Biochemist: A tyrosine stands out on a helix near the end of our target, a four helix bundle protein from Planctomycetota, offering both an aromatic face and a hydroxyl.

The target sequence is: MVKSHEELEVWQKAIDLVDSAYGIAVGLPDQERFGLISQLQRAAVSVPANIAEGAGRDSTKEFLRHLSIARGSLAEVSTFFVIIERRGYASPETLNAARALLDQVGRLLSGLQRYLRKKLDKA

The starting nanobody is: DVQLVESGGGLVQPGGSLRLSCAASGFTVRSVVTGWFRQAPGKEREFIGAISPGRGRLYYADSEQGRFTISRDNSKNTLYLQMNSLRPEDTAVYYCAKIPFIIDKEDDEEQVGYWGQGTLVTVSS

Folding the sequences together gives this model.
């Protein structure tokens, strides 16, 4: 089992994504405080939180379940970035850096999920 | 672009010492598990040890404790393997690895995301 979730590259990059998402949230208008700001921050934090919780479980099935939840939250962040862009709240340049982190977290999640699914099929 | 470039291999006498280096680019060695594997002629690649992100918790294969030491220099983005008391059976190609996760000891190679090209260490009596 994983000795610490900090040893997962996907968790490290998910923390970077949270930082990026919070940076974007600061630039959103105050009228979005209980809308896009709140929703973006909740979804972004949920990504590394679920990775860490899954890594702390004793079972591969539980790990995969939490990784699935993390993936869902990642999709929410992606959706909010599209909304933010279409509203004109952030520049494409600002969002491109955050989207690169999104893509990286997604690829790392897929790699870990693929490994764990193979482990389950073998067991 | 992730790259891992090993150096420091060569011919060494039994009982000798050798220090291998692994220069990393495309990622920060402090932020991901990195480690060393080796492959002796005709054998499968085997795990030597790894160093975790942050404070650098060390993991060694059960068989390698005591003779080999893993360290890193975050300012040079470089991983090291210090090998002491070398024996002919240590003859192998040594690989540096970026390891996105460590879940099971038995599947060490399956958990590697990127490999270096390898550096040959020959221990000749």
């Amino acid at each position: 089992m994983v000795k610490s979730h900090e040893e997962l590259e996907v968790w490290q990059k998910a923390i970077d994504l949270v930082d990026s998402a919070y940076g974007i949230a600061v630039g959103l208008p105050d009228q979005e405080r209980f809308g896009l700001i709140s929703q973006l921050q909740r979804a972004a934090v949920s990504v590394p939180a679920n990775i860490a919780e899954g890594a702390g479980r004793d079972s591969t099935k539980e790990f995969l379940r939490h990784l699935s939840i993390a993936r869902g939250s990642l999709a929410e962040v992606s959706t909010f970035f599209v909304i933010i862009e279409r509203r004109g709240y952030a520049s494409p340049e600002t969002l491109n850096a955050a989207r690169a982190l999104l893509d990286q977290v997604g690829r790392l999640l897929s790699g870990l999920q693929r490994y764990l699914r193979k482990k389950l099929d073998k067991a | 672009d992730v790259q891992l470039v090993e150096s420091g291999g060569g011919l060494v006498q039994p009982g000798g010492s050798l220090r291998l280096s692994c220069a990393a680019s495309g990622f920060t060695v402090r932020s991901v598990v990195t480690g060393w594997f080796r492959q002796a002629p005709g054998k499968e690649r085997e795990f030597i040890g790894a160093i975790s992100p942050g404070r650098g918790r060390l993991y060694y294969a059960d068989s390698e404790q005591g003779r080999f030491t893993i360290s890193r220099d975050n300012s040079k983005n470089t991983l090291y393997l210090q090998m002491n008391s070398l024996r002919p059976e240590d003859t192998a190609v040594y690989y540096c690895a970026k390891i996105p996760f460590i879940i099971d000891k038995e599947d060490d190679e399956e958990q590697v995301g990127y490999w270096g090209q390898g550096t040959l260490v020959t221990v000749s009596s």

How do they meet?

Structural biologist: Every structure and binding effect here is computed, not measured. Numbering each chain sequentially, that tyrosine is the target's Tyr115, and the binder's CDR3 gathers around it. Near the target's N-terminus, Glu7 pairs with the binder's Arg57, and Glu9 with the binder's Lys98.

Biochemist: Call the best design so far the incumbent. What does replacing its valine 32 to tyrosine do?

Structural biologist: The variant is predicted to bind worse. Val32 in CDR1 rests against the target's Glu9, whereas the tyrosine variant cannot be placed reliably, so contacts offer no explanation. The start remains the incumbent.

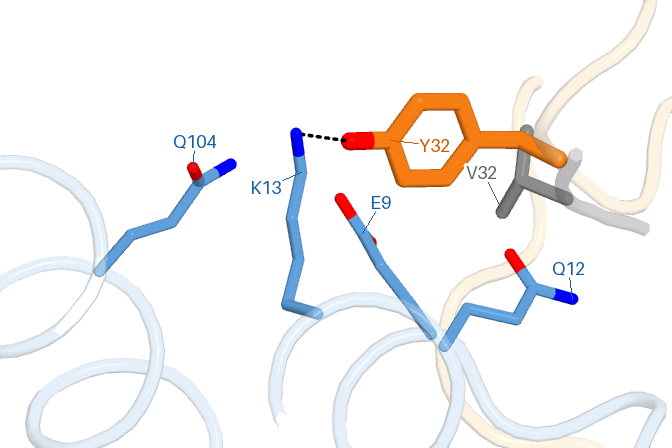
Valine 32 to tyrosine, with the old side chain gray, the new one orange, and target Glu9, Gln12, Lys13 and Gln104 blue. Only one of the repeated predictions is pictured each time, with dashes for its possible hydrogen bonds; the text counts only contacts that most of the models share.

Biochemist: What about arginine 57 to leucine, phenylalanine 101 to leucine and aspartate 104 to serine together?

Structural biologist: Computed binding goes down sharply, with no dependable pose, and none is kept. In the incumbent, Arg57 and Asp104 form salt bridges with target Glu7 and Lys119, respectively, while Phe101 lies against target Leu112 and Tyr115. Losing either charge or the ring could matter, but this variant cannot separate them.

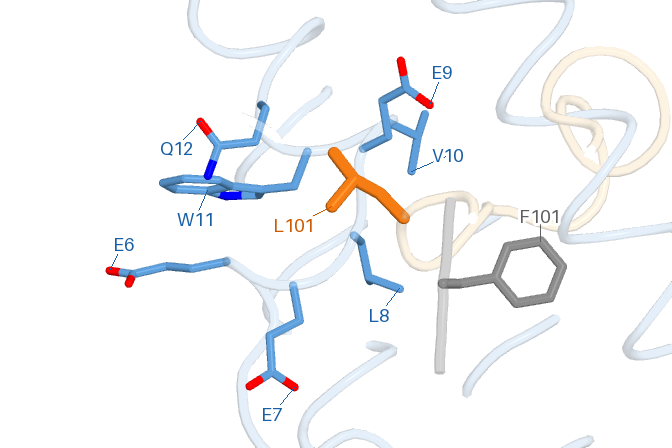
Phenylalanine 101 to leucine, overlaid on the earlier pose, beside target residues Glu6 through Gln12.

Biochemist: And valine 33 to arginine, in CDR1?

Structural biologist: It is predicted to impair binding greatly, so valine stays. Val33 touches the target's Glu7. Arginine might seem a natural partner for that acid, but the complex becomes uncertain, perhaps because such a long side chain lacks room.

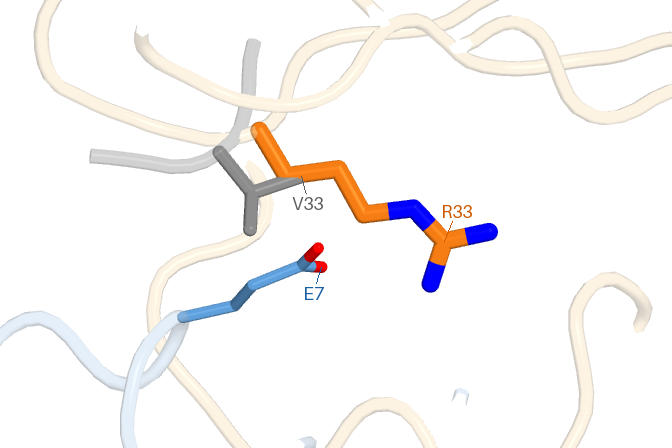
Valine 33 to arginine, with target Glu7.

Biochemist: How does aspartate 107 to valine fare, in CDR3?

Structural biologist: It is predicted to bind far better and becomes the incumbent. Asp107 leans on target Tyr115, yet Val107 has no stable target contact. Elsewhere, binder Arg57 reaches target Lys3, Phe101 reaches target Gly111, and Asp104 gains a backbone hydrogen bond with target Met1, though Ile103 leaves target Val2. Removing a charge from this acidic loop may let it settle differently.

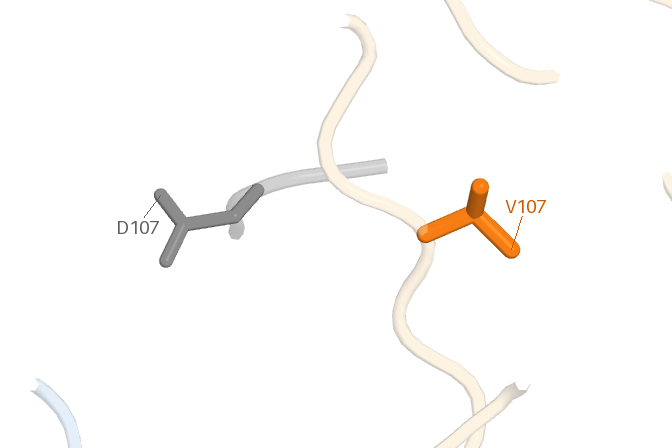
Aspartate 107 to valine, with the old binder overlaid on the new pose and no target residue near enough to draw.

Biochemist: What about phenylalanine 101 to leucine alone?

Structural biologist: Computed binding goes down steeply, and phenylalanine stays. Its ring sits against the target's Gly111, Leu112 and Tyr115, and with leucine no trustworthy pose emerges. Hydrophobicity alone seems insufficient; a broad, flat ring probably covers this helix surface better.

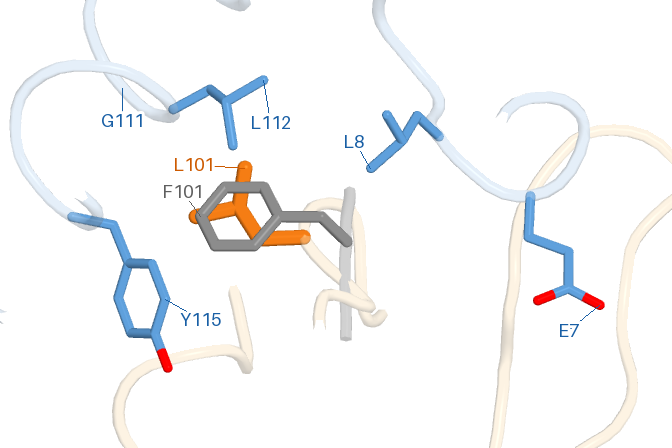
Phenylalanine 101 to leucine, with target Glu7, Leu8, Gly111, Leu112 and Tyr115.

Biochemist: And phenylalanine 101 to glutamate?

Structural biologist: That is computed to be highly unfavorable and is dropped. The binder's placement is again unresolved. Glutamate removes the ring and would presumably pay to shed water against a largely nonpolar patch.

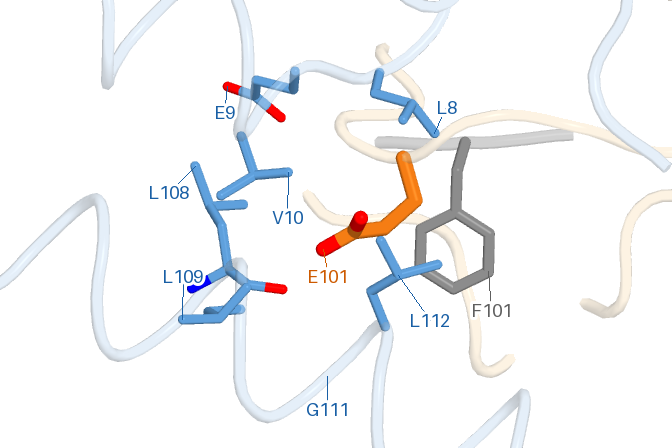
Phenylalanine 101 to glutamate, overlaid on the earlier pose, near target Leu8, Leu108, Gly111 and Leu112.

Biochemist: What happens with aspartate 108 to phenylalanine?

Structural biologist: The variant is predicted to bind worse, so the incumbent stands. Either side chain only grazes target Tyr115. Meanwhile, binder Ile103 loses target Lys119, and Asp104 loses its hydrogen bonding to target Met1. The added ring apparently disturbs CDR3 without finding useful packing.

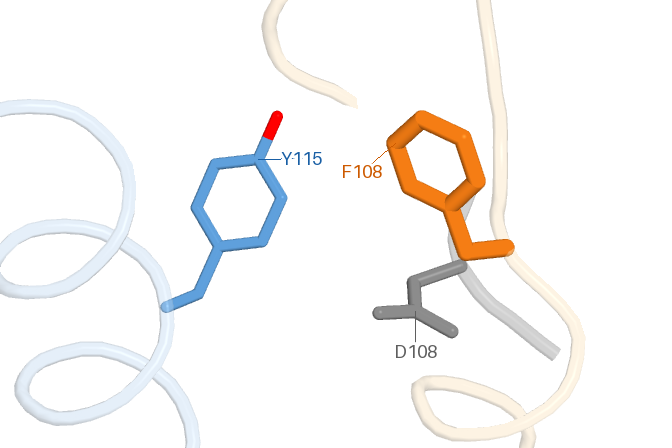
Aspartate 108 to phenylalanine, with target Tyr115.

Biochemist: And proline 100 to aspartate, in the same loop?

Structural biologist: Computed binding is essentially unchanged. The hydrogen bond to target Glu9 runs between backbones and survives, which may explain the tolerance. Asp100 adds contact with target Leu108, and Glu110 with target Tyr115, but hydrogen bonds from binder Asp104 to Met1 and binder Glu106 to Tyr115 disappear. Proline stays.

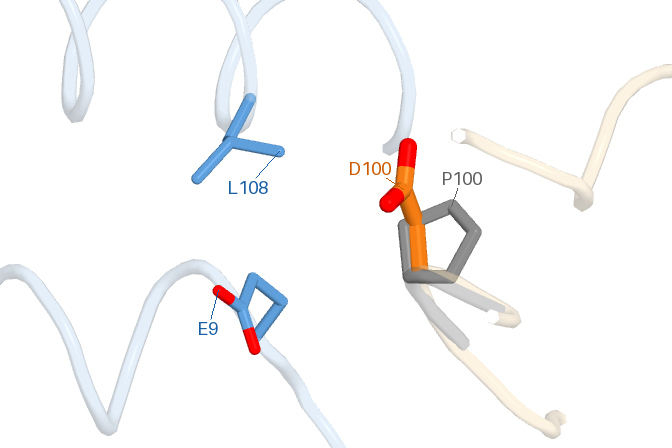
Proline 100 to aspartate, with target Glu9 and Leu108.

Biochemist: What does valine 32 to tyrosine do on the present incumbent?

Structural biologist: Here it is predicted to improve binding, and it is carried forward. Val32 has no lasting target contact in this background, while Tyr32 lies against target Glu9 and Gln12 and hydrogen bonds to Lys13. Binder Gln111 also meets target Gly111. Only Val107 distinguishes this from the earlier tyrosine variant, so it may shift the binder enough to accommodate the ring.

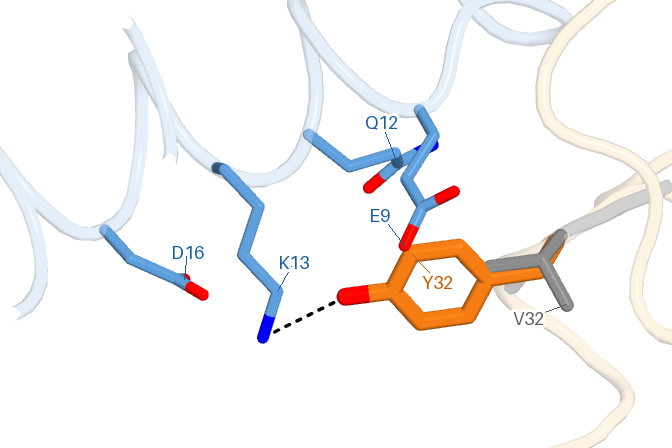
Valine 32 to tyrosine, with target Glu9, Gln12, Lys13 and Asp16.

Biochemist: How about serine 52 to tyrosine, isoleucine 102 to threonine and glutamate 106 to lysine?

Structural biologist: Together they are predicted to bind far worse and are set aside. In the incumbent, Ser52 of CDR2 touches target Glu7, Ile102 brushes target Met1 and Val2, and Glu106 hydrogen bonds to target Tyr115. Crowding at Glu7 is plausible, but without a credible pose or separate replacements, the cause stays open.

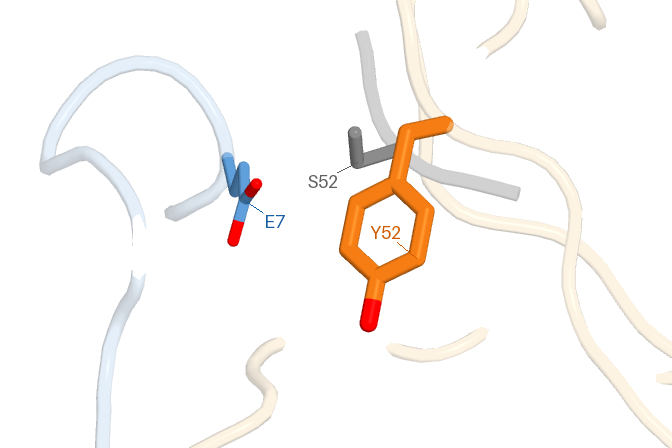
Serine 52 to tyrosine, with target Glu7.

Biochemist: And serine 52 to valine, arginine 57 to asparagine and isoleucine 103 to aspartate?

Structural biologist: Computed binding goes down a long way, and none is retained. Asp103 looks productive, hydrogen bonding to target Met1, Val2 and Tyr115 and pairing with Lys119. But although Val52 still touches target Glu7, that acid loses its salt bridge to binder Arg57 and its hydrogen bond to binder Tyr59. Those losses may outweigh the gains, though no single replacement can be blamed.

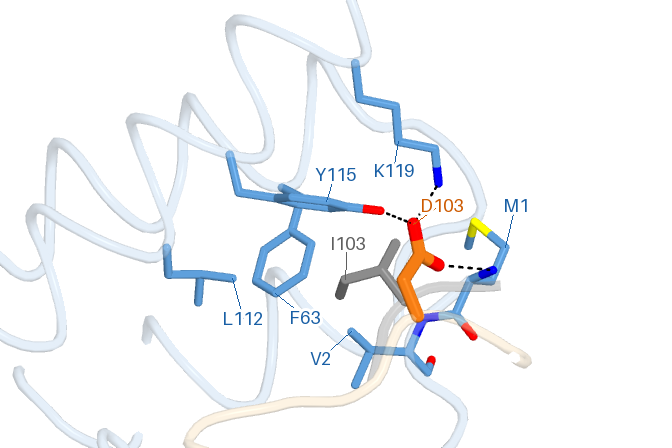
Isoleucine 103 to aspartate, with target Met1, Val2, Phe63, Leu112, Tyr115 and Lys119.

Biochemist: What about serine 52 to aspartate by itself?

Structural biologist: It is computed to be strongly unfavorable, so serine stays. Aspartate puts a negative charge beside target Glu7, making repulsion the likely cause. Binder Tyr59 no longer rests on Glu7, and CDR3 contacts reshuffle; a salt bridge gained between binder Glu110 and target Lys118 evidently cannot compensate.

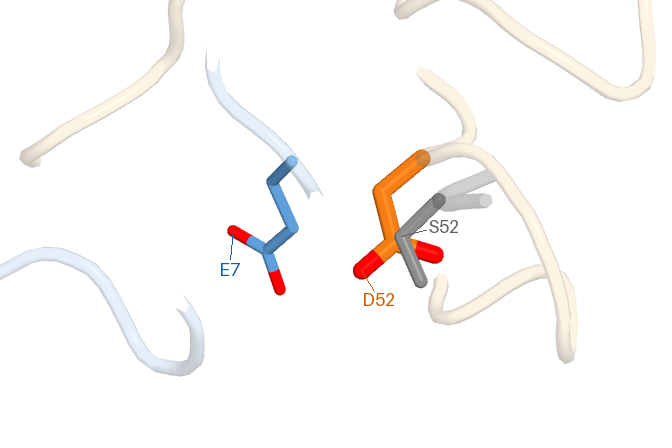
Serine 52 to aspartate, with target Glu7.

Biochemist: And aspartate 104 to isoleucine?

Structural biologist: That is predicted to impair binding severely, leaving no reliable pose, and it is discarded. Asp104 links the target's two ends, hydrogen bonding to the Met1 backbone and forming a salt bridge with Lys119. Isoleucine's side chain can do neither, which probably explains the loss.

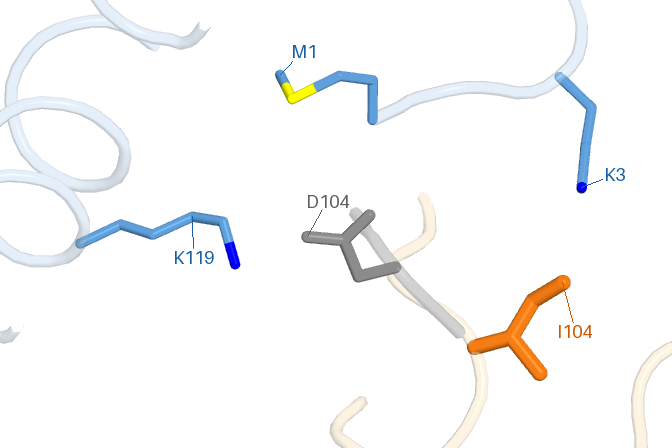
Aspartate 104 to isoleucine, overlaid on the earlier pose, with target Met1, Lys3 and Lys119.

Biochemist: What comes of arginine 30 to serine, glycine 54 to serine and glutamate 106 to aspartate?

Structural biologist: The variant is predicted to bind worse, and the incumbent holds. Positions 30 and 54 make no consistent target contact before or after. The shorter Asp106 loses the hydrogen bond to target Tyr115, although binder Asp104 gains one. Binder Val33 and Tyr59 also lose packing against target Glu7. Which replacement is responsible is unclear.

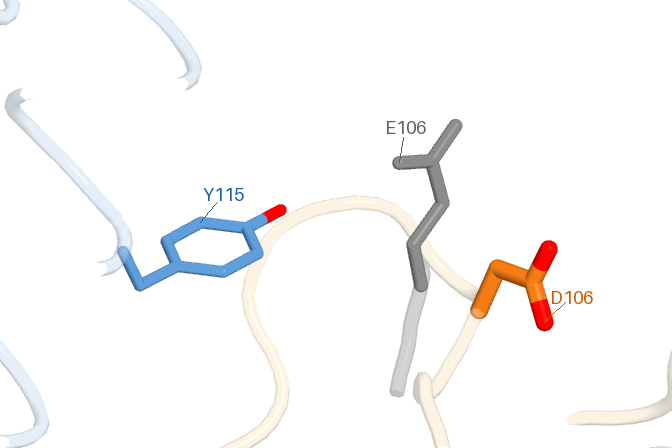
Glutamate 106 to aspartate, with target Tyr115.

Biochemist: And lysine 105 to aspartate, glutamate 109 to proline and glutamate 110 to arginine?

Structural biologist: Computed binding goes up, and all three are kept. None of the old CDR3 residues engages the target steadily. Asp105 now forms a salt bridge with target Lys3, while Pro109 has no regular partner but might stiffen the loop. Arg110 sits near the like charge of target Lys118, ordinarily a liability. The gain belongs to the set as a whole.

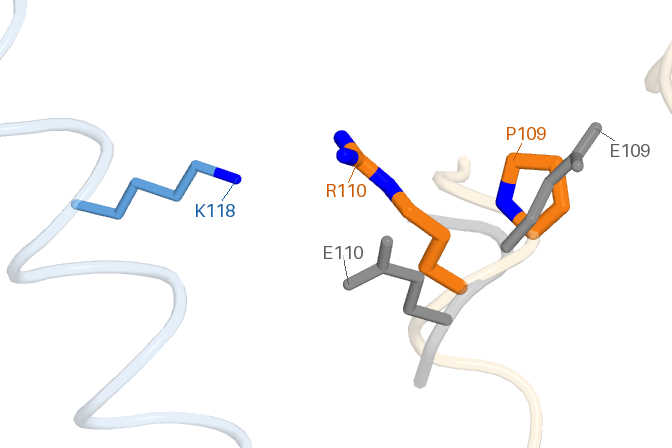
Glutamate 110 to arginine and glutamate 109 to proline, with target Lys118.

Biochemist: Which design is best overall?

Structural biologist: This incumbent, carrying Tyr32, Asp105, Val107, Pro109 and Arg110. It is predicted to bind far better than the start, with a confidently modelled interface.

Its sequence is: DVQLVESGGGLVQPGGSLRLSCAASGFTVRSYVTGWFRQAPGKEREFIGAISPGRGRLYYADSEQGRFTISRDNSKNTLYLQMNSLRPEDTAVYYCAKIPFIIDDEVDPRQVGYWGQGTLVTVSS

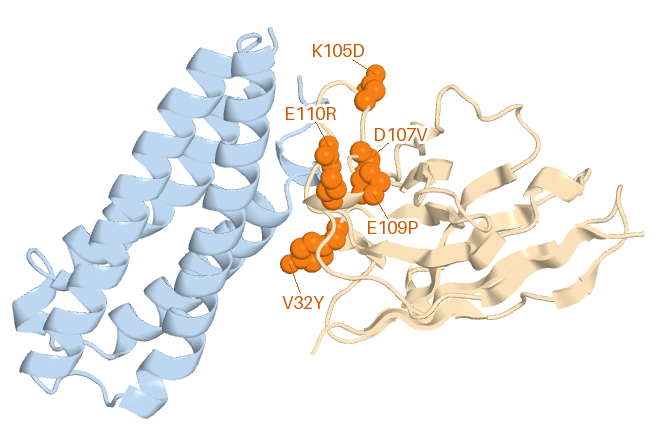
The final complex, with the target pale blue, the binder pale orange, and side chains that differ from the start as orange spheres.

Biochemist: So what does this target want from a binder?

Structural biologist: The predictions favor surrounding target Glu7 with compact, uncharged Val33 and Ser52, positive Arg57 and hydrogen-bonding Tyr59. Target Glu9 takes a positive partner, Lys98, and a backbone hydrogen bond from position 100, where proline and aspartate both serve.

Around target Leu112 and Tyr115, they favor aromatic Phe101, with nonpolar Ile103 alongside and acidic Asp104 spanning target Met1 and Lys119. Valine is preferred to aspartate at binder position 107, apparently indirectly, and Tyr32 helps only with that valine present. Asp105 facing target Lys3 is supported only together with Pro109 and Arg110.

On the binder, the predictions argue against arginine at 33, negative charge at 52, phenylalanine at 108, and giving up either the ring at 101 or the carboxylate at 104.